# A nanobody interface with an HTH cro/C1-type domain

## The starting design

The starting design was a 122-residue nanobody (VHH), modelled with its framework and all three CDR loops against an HTH cro/C1-type domain-containing protein. Every structure here came from a model, and every effect on binding was predicted by evaluating those structures, with nothing measured.

Target sequence: MSKLKGYRVMLGLTQKELSDKLGISLQSYNNKETGKNAFNDRERLAIRDMVKQVKSDITIDELFYQD

Starting nanobody: QVQLQESGGGLVQAGGSLRLSCAASGNISSPIGMGWYRQAPGKEREFVAGILEDGETFYADSVKGRFTISRDNAKNTVYLQMNSLKPEDTAVYYCAVIQYPSRNPYGEIIYWGQGTQVTVSS

Predicted complex (target, then binder):
């Protein structure tokens, strides 16, 4: 399980729900979470800020570049 | 389908302890994670504690050091030991499980329990 996927699960969000919060389609989100496309800077920052509820010292590197 | 049965809530004085239990039953094949969330009146639901399928645990900053999540792998049951309770911990506590339906890897489903009230008096 990727770090991003695990943290999204801990936030209690499906891919659809997180895609809605980011303002992108479910398919776009799935392509990004599975590594087919890259998240942009706005998306990465928004996700990191949400994940701070779960892990206050979370970093962009841990979320997107470690697994 | 997955059914969640929560128990252990109640009224307790500040500084006290409670242990919540959540038994998951039904078609549980490969849960991605289980967790506890809470909602106080007039506020949005917030994450409290969670445990991933690999056993890694997570805690909201407001509860770290006071609450402990654990899982009985044989029973599909997750527990939340809540110590040093404060009035601001007063909320309805919900258990949740997230997993894929057995034949749809895109169709993640979150199953929510009905909630159990925890009230911490000063």
């Amino acid at each position: 399980m990727s770090k991003l996927k695990g943290y999204r699960v801990m936030l209690g969000l499906t891919q659809k729900e997180l895609s809605d919060k980011l303002g992108i389609s479910l398919q776009s989100y799935n392509n990004k979470e599975t590594g087919k496309n890259a998240f942009n800077d706005r998306e990465r920052l928004a996700i990191r800020d949400m994940v701070k509820q779960v892990k206050s010292d979370i970093t962009i590197d841990e979320l997107f570049y470690q697994d | 389908q997955v059914q969640l049965q929560e128990s252990g809530g109640g009224l307790v004085q500040a500084g006290g302890s409670l242990r919540l239990s959540c038994a998951a039953s039904g078609n549980i094949s490969s849960p991605i994670g289980m967790g506890w969330y809470r909602q106080a009146p007039g506020k949005e639901r917030e994450f409290v504690a969670g445990i991933l399928e690999d056993g890694e645990t997570f805690y909201a900053d407001s509860v770290k050091g006071r609450f402990t999540i654990s899982r009985d792998n044989a029973k599909n049951t997750v527990y939340l030991q809540m110590n040093s309770l404060k009035p601001e911990d007063t909320a309805v506590y919900y258990c949740a499980v997230i997993q894929y339906p057995s034949r749809n890897p895109y169709g993640e489903i979150i199953y929510w329990g009905q909630g159990t009230q925890v009230t911490v008096s000063s």

Residues are numbered sequentially along each chain, without an antibody numbering scheme.

The interface centered on the target helix carrying Gly6, Tyr7, Val9 and Met10. Around Met10 sat the binder's framework residues Tyr37 and Phe47 and its CDR2 residues Leu52 and Phe58, with Tyr37 also hydrogen-bonded to the Met10 backbone. Binder Ile32, Leu52 and Ile98 covered target Val9. On one flank, binder Phe47 and Phe58 reached target Val54, and binder Asp61 hydrogen-bonded to target Ser56. On the other, CDR3 placed Ile110 along the target's Gly12–Thr14 loop, Glu108 against its Arg8 and Tyr106 against its Asn30.

Each trial mutated the current lead, meaning the best design up to that point, and was compared with it. All mutations were in the binder.

## CDR3 and the target's polar flank

Trial 1 introduced Tyr100Trp/Glu108Ile in CDR3, and computed binding went down. Tyr100 had only grazed target Lys5, whereas Glu108 had formed a salt bridge with target Arg8 and a hydrogen bond to the backbone of target Gln15. The variant could not be placed reliably, so its contacts were unknown. Isoleucine can make neither polar interaction, a plausible cost, although the tryptophan may also have contributed. The starting design remained the lead.

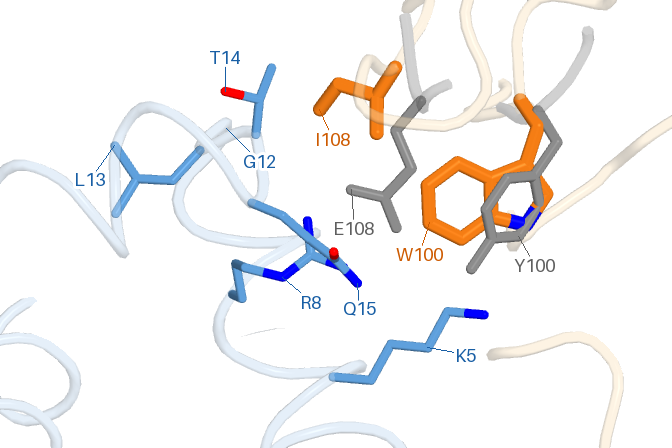
Glu108Ile and Tyr100Trp near target Lys5, Arg8, Thr14 and Gln15, with old side chains in gray, new ones in orange and target residues in blue. The close-ups each come from a single predicted structure, whose polar contacts are dashed; the text goes by what most predictions agree on, which may be fewer bonds.

In trial 2, Glu108Asp was computed to be favorable. Aspartate, one methylene shorter, kept the salt bridge to target Arg8 and no longer brought a negative charge close to target Glu33. In this model it also gave up the contacts with target Thr14 and Gln15. Relief of charge repulsion may have outweighed that loss. The variant became the current lead.

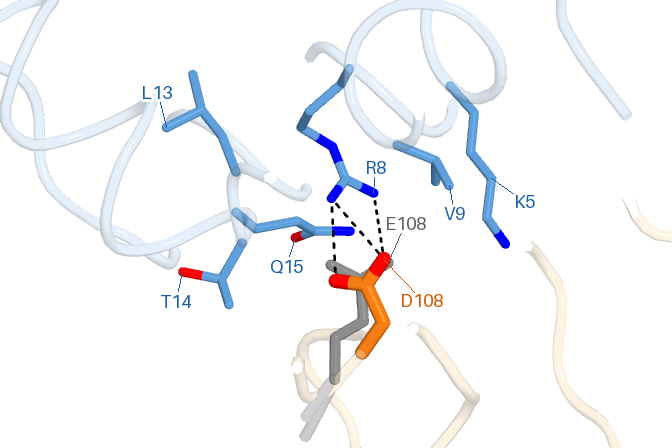
Glu108Asp with target Arg8, Thr14 and Gln15.

Tyr106Phe, in trial 3, left computed binding essentially unchanged. In the current lead, this CDR3 tyrosine rested against target Leu26, Gln27 and Asn30, and phenylalanine kept the latter two contacts. The hydroxyl therefore seemed to add little. Tyr106 stayed.

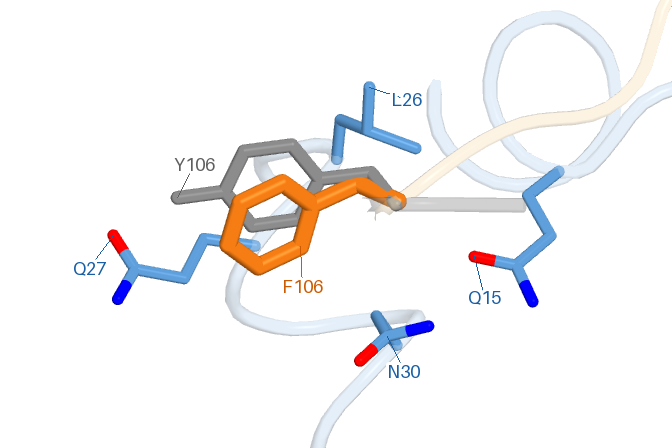
Tyr106Phe beside target Leu26, Gln27 and Asn30.

## The loops around the target's first helix

Trial 4 combined Ile51Pro in CDR2 with Tyr100Trp in CDR3, and computed binding fell sharply. Position 51 only brushed target Met10 as either residue, but the neighboring binder Leu52 lost its contact with target Val9. Tryptophan lay against target Lys5 and Gln15 without the hydrogen bond that Tyr100 made to Lys5 in the current lead. Proline removes a backbone NH and restricts the chain, so it may have distorted the strand supporting Leu52. The two effects could not be separated, and neither mutation was kept.

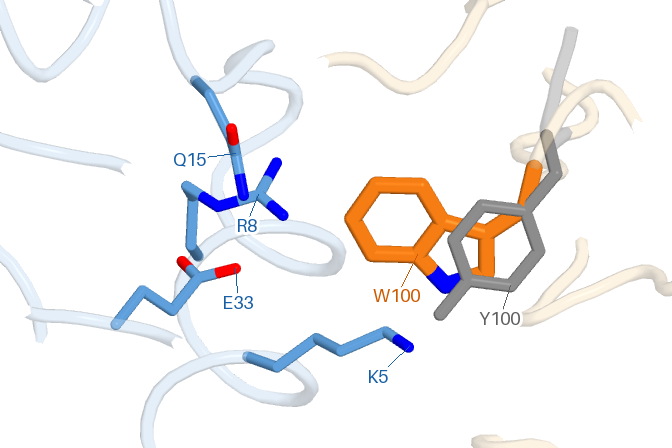
Tyr100Trp with target Lys5, Arg8, Gln15 and Glu33.

Gly33Leu/Tyr59Asn, made in CDR1 and CDR2 for trial 5, was computed to be unfavorable. Gly33 had lain at the edge of contact with target Val9, and leucine reached both Val9 and Met10. Position 59 stayed marginal to target Val54. However, binder Leu52 lost both Val9 and Met10, and binder Phe58 lost Val54. The added leucine may have displaced existing packing, while removing Tyr59 may have unsettled the adjacent Phe58. The pair was dropped.

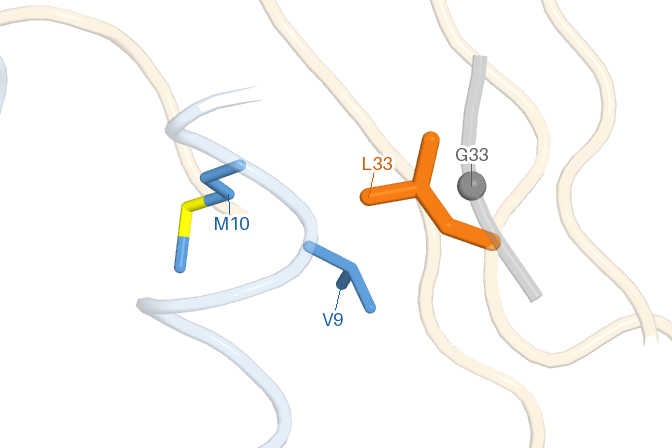
Gly33Leu next to target Val9 and Met10.

With Leu52Glu in trial 6, computed binding went down steeply. The CDR2 leucine had covered target Met1, Gly6, Val9 and Met10, and the variant had no dependable binding position. A carboxylate on this nonpolar patch would have to shed water with no obvious charged partner, which probably explains the loss. Leu52 was retained.

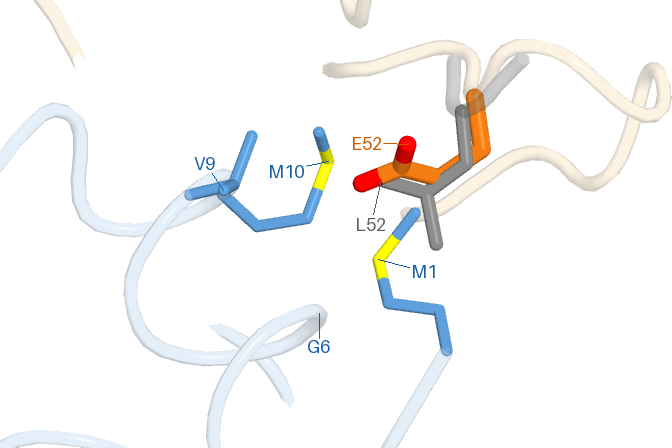
Leu52Glu laid onto the earlier design's pose, with target Met1, Gly6, Val9 and Met10.

## Along the CDR3 loop

Trial 7 tested Tyr106Asn, which lowered computed binding. Where tyrosine had spanned target Leu26, Gln27 and Asn30, asparagine made only a glancing contact with Leu26. Across the interface, binder Phe58 lost target Val54 and binder Asp61 lost its hydrogen bond to target Ser56. Since phenylalanine had been tolerated, a large nonpolar surface at 106 may have helped steady the whole binder. The lead did not change.

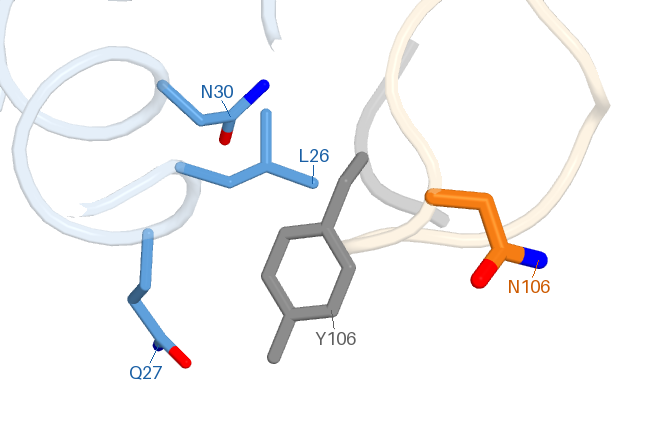
Tyr106Asn with target Leu26, Gln27 and Asn30.

Computed binding for Gly107Glu/Ile110Val, in trial 8, went up. Gly107 had no consistent target contact, and glutamate came only lightly against target Gln15 and Leu26. Valine touched the target's Gly12–Thr14 loop more loosely than isoleucine had. These contacts did not explain the gain, and neither mutation was tested alone. Both entered the current lead.

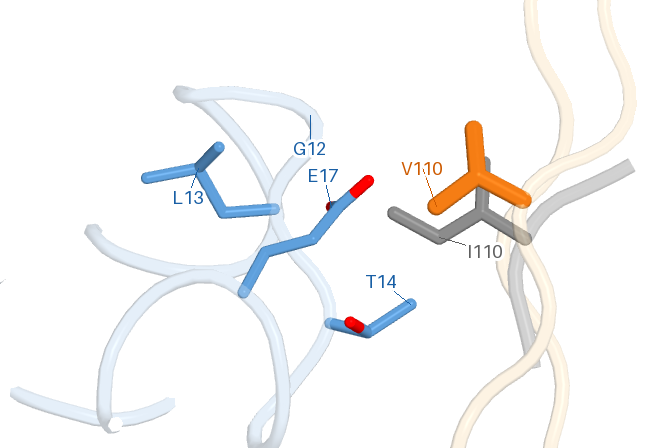
Ile110Val beside target Gly12, Leu13, Thr14 and Glu17.

In trial 9, Tyr100Gln raised computed binding again. Glutamine kept the hydrogen bond to target Lys5 while giving up the ring's packing against it, and binder Asp108 gained contact with target Gln15. A slim, flexible amide may have served the lysine while leaving CDR3 more room to settle. That reading also fitted the two tryptophan variants, though each had carried another mutation. Gln100 was carried forward.

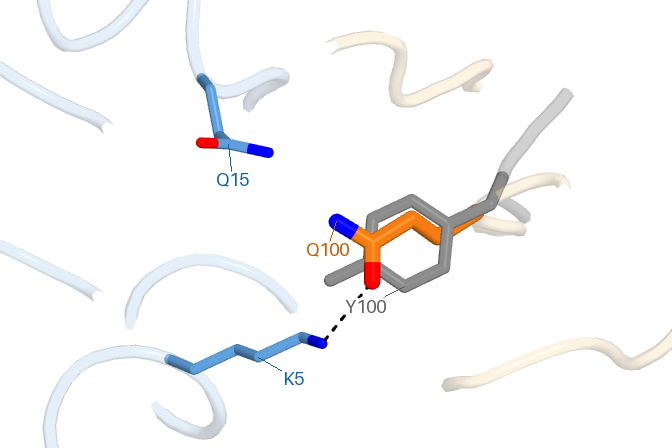
Tyr100Gln with target Lys5 and Gln15.

Ile109Leu, trial 10, was computed to be about neutral. Isoleucine had just skimmed target Thr14, and leucine made no lasting contact. Exchanging similar side chains at a position so little involved would be expected to matter little. The lead kept Ile109.

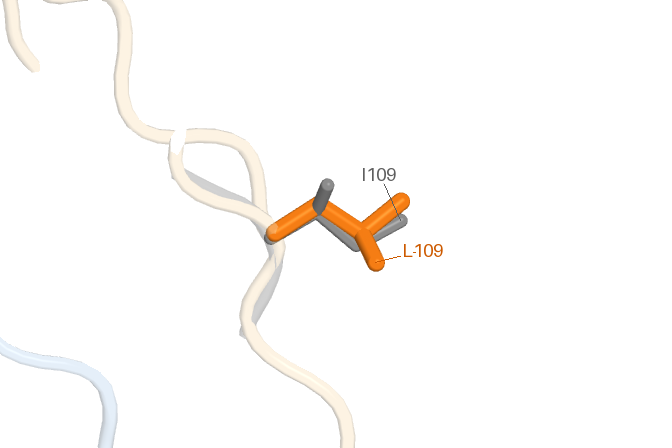
Ile109Leu, with no target residue close enough to be drawn.

## The patch around target Val9 and Met10

Trial 11 paired Leu52Phe with Asp108Glu and was computed to be unfavorable. The binder shifted on the target. Phe52 contacted target Lys3, Gly6, Tyr7 and Met10, giving up leucine's contacts with Met1 and Val9. Glu108 formed salt bridges with target Lys5 and Arg8 but lacked the contacts that Asp108 by then had with target Thr14 and Gln15, including hydrogen bonds to the Gln15 side chain and backbone.

Elsewhere, binder Asp54 gained a salt bridge to target Lys3 and binder Glu56 a hydrogen bond to target Tyr7, while binder Ile32 lost Val9 and binder Phe47 lost Met10. The new polar links apparently did not repay the disturbed packing. Either larger side chain could have prompted the shift, and both were discarded.

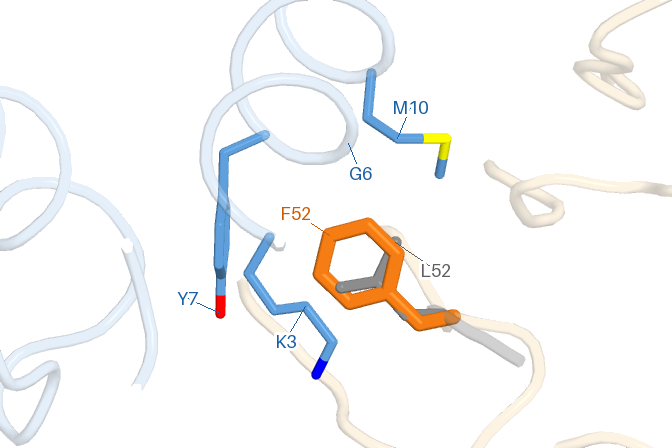
Leu52Phe with target Lys3, Gly6, Tyr7 and Met10, the old binder laid onto the new pose.

Ile98Lys/Asp108Phe, both in CDR3, made up trial 12, and computed binding dropped heavily. No trustworthy placement emerged. Ile98 had rested on target Val9, and Asp108 had bonded to target Arg8 and Gln15. The pair thus put a charge at a nonpolar site and a hydrophobic ring at a charged one, and either mismatch could have been enough. The current lead stood.

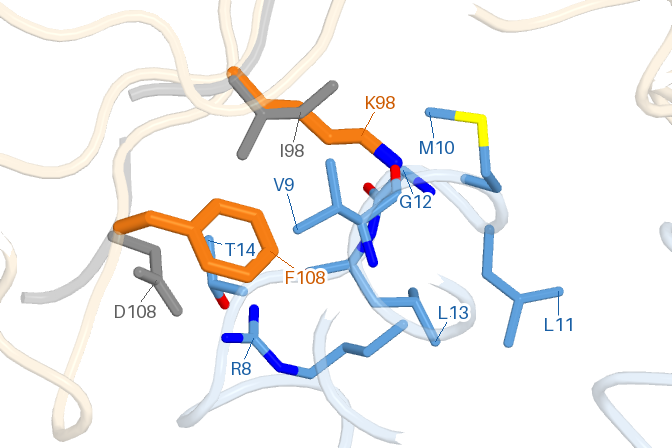
Asp108Phe and Ile98Lys laid onto the earlier design's pose, with target residues Arg8 through Thr14.

In trial 13, Gly50Leu in CDR2 was computed to be strongly unfavorable. Glycine had made only faint contact with target Met10. Leucine reached target Gly6 and Val9, but the binder moved: its Tyr37 hydrogen bond switched from the Met10 backbone to that of Val9, its Ile32 traded Val9 for Lys5, and its Phe47 lost Val54. The absence of a side chain at 50 had probably left room for Met10 to nest. Gly50 stayed.

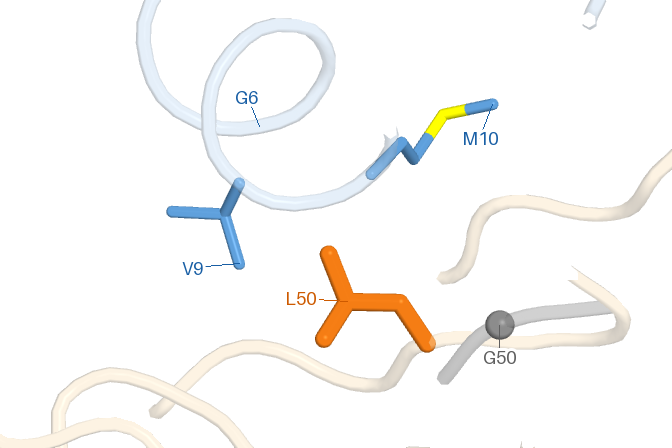
Gly50Leu against target Gly6, Val9 and Met10.

Trial 14 tried Gly50Tyr, and computed binding also went far down. This time the model could not settle on a binding position. A still larger side chain beside target Met10 supported the inference that this space needed to stay open. The lead again kept its glycine.

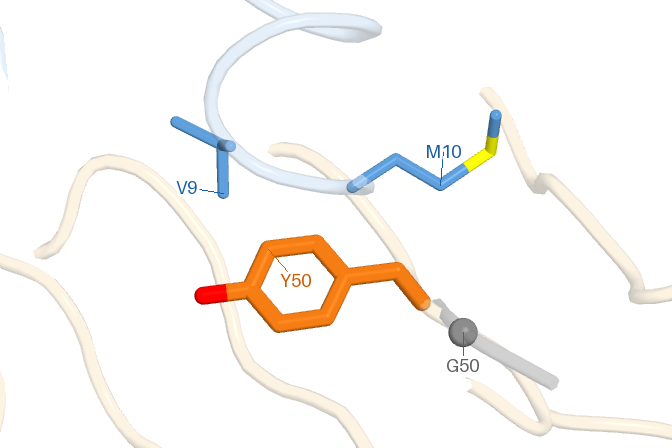
Gly50Tyr with target Val9 and Met10.

## The rim of the interface

Ile32Asp/Thr57Ile, in CDR1 and CDR2 for trial 15, sent computed binding up. Ile32 had contacted only target Val9. Aspartate kept that contact, reached target Met1 and formed a salt bridge with target Lys5. Position 57 stayed clear of the target as either residue.

Binder Phe47 gained packing and a backbone hydrogen bond with target Gln53, and binder Ile98 reached target Gly12. Meanwhile binder Leu52 and Glu53 lost target Met1, and binder Glu56 lost a salt bridge to target Lys3. The new charge pair at Lys5 was a plausible source of the gain, but an indirect effect of Ile57 could not be excluded. Both mutations joined the current lead.

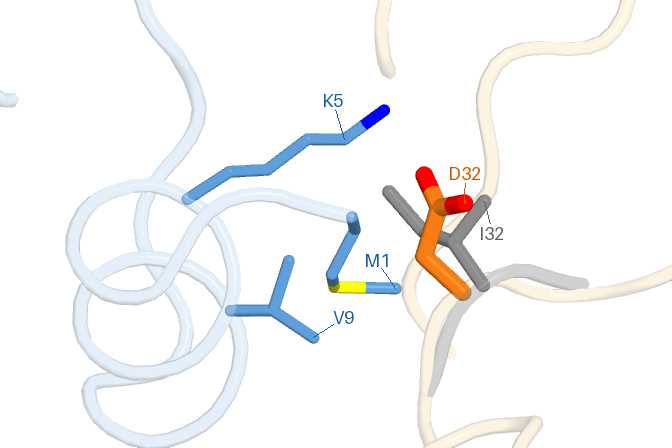
Ile32Asp with target Met1, Lys5 and Val9.

In trial 16, Phe58Ile/Tyr106Ile brought computed binding down by a wide margin. Ile58 held target Tyr7 and Met10 but fell short of Val54. Ile106 kept tyrosine's contacts with target Leu26, Gln27 and Asn30 and added a backbone hydrogen bond to target Gln15. Binder Glu56 regained target Lys3, but binder Phe47 lost both interactions with target Gln53, and binder Tyr37 lost target Leu11. The pattern pointed to loosening around position 58, although neither mutation was isolated. The pair was not adopted.

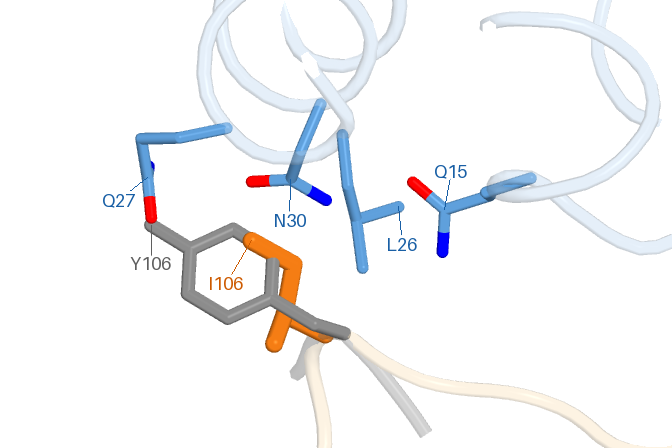
Tyr106Ile with target Gln15, Leu26, Gln27 and Asn30.

## The resulting design

The best design overall was the lead from trial 15, carrying Ile32Asp/Thr57Ile/Tyr100Gln/Gly107Glu/Glu108Asp/Ile110Val. Its computed binding was far above that of the starting design, and its interface was modelled with confidence.

Final nanobody: QVQLQESGGGLVQAGGSLRLSCAASGNISSPDGMGWYRQAPGKEREFVAGILEDGEIFYADSVKGRFTISRDNAKNTVYLQMNSLKPEDTAVYYCAVIQQPSRNPYEDIVYWGQGTQVTVSS

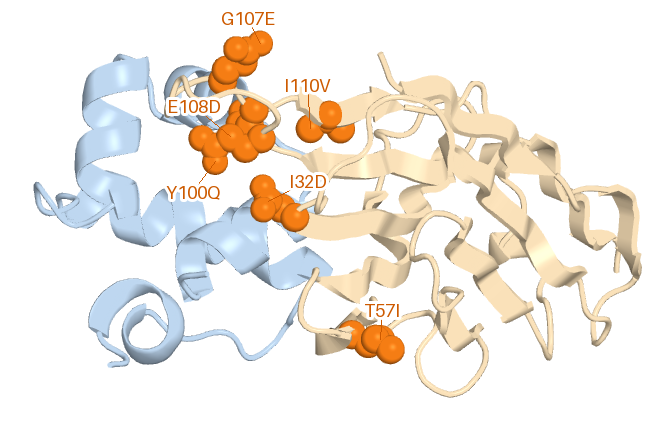
The whole final complex, with the target in pale blue, the binder in pale orange and side chains that differ from the start as orange spheres.

## What this target wants from a binder

The predictions favored a close nonpolar fit around target Val9 and Met10, supplied by binder Tyr37, Phe47, Leu52, Phe58 and Ile98, with Gly50 leaving room. Tyr37 also bonded to the Met10 backbone, while Phe47 and Phe58 extended the packing to target Val54.

Around that core, they favored compact polar side chains with specific partners. Binder Asp108 paired with target Arg8 and Gln15, and binder Gln100 hydrogen-bonded to target Lys5, each supported by a single mutation. Binder Asp32 also paired with Lys5, though its benefit was seen only alongside Ile57. Position 106 did equally well with tyrosine or phenylalanine against the target surface around Gln27 and Asn30.

The predictions disfavored bulk at 50, a negative charge at 52 and a small polar residue at 106. Paired mutations also cautioned against a nonpolar residue at 108, tryptophan at 100, lysine at 98, proline at 51 and larger or smaller side chains at 33 and 58, respectively. New contacts generally failed to raise computed binding when they came at the expense of the fit around target Val9, Met10 and Val54.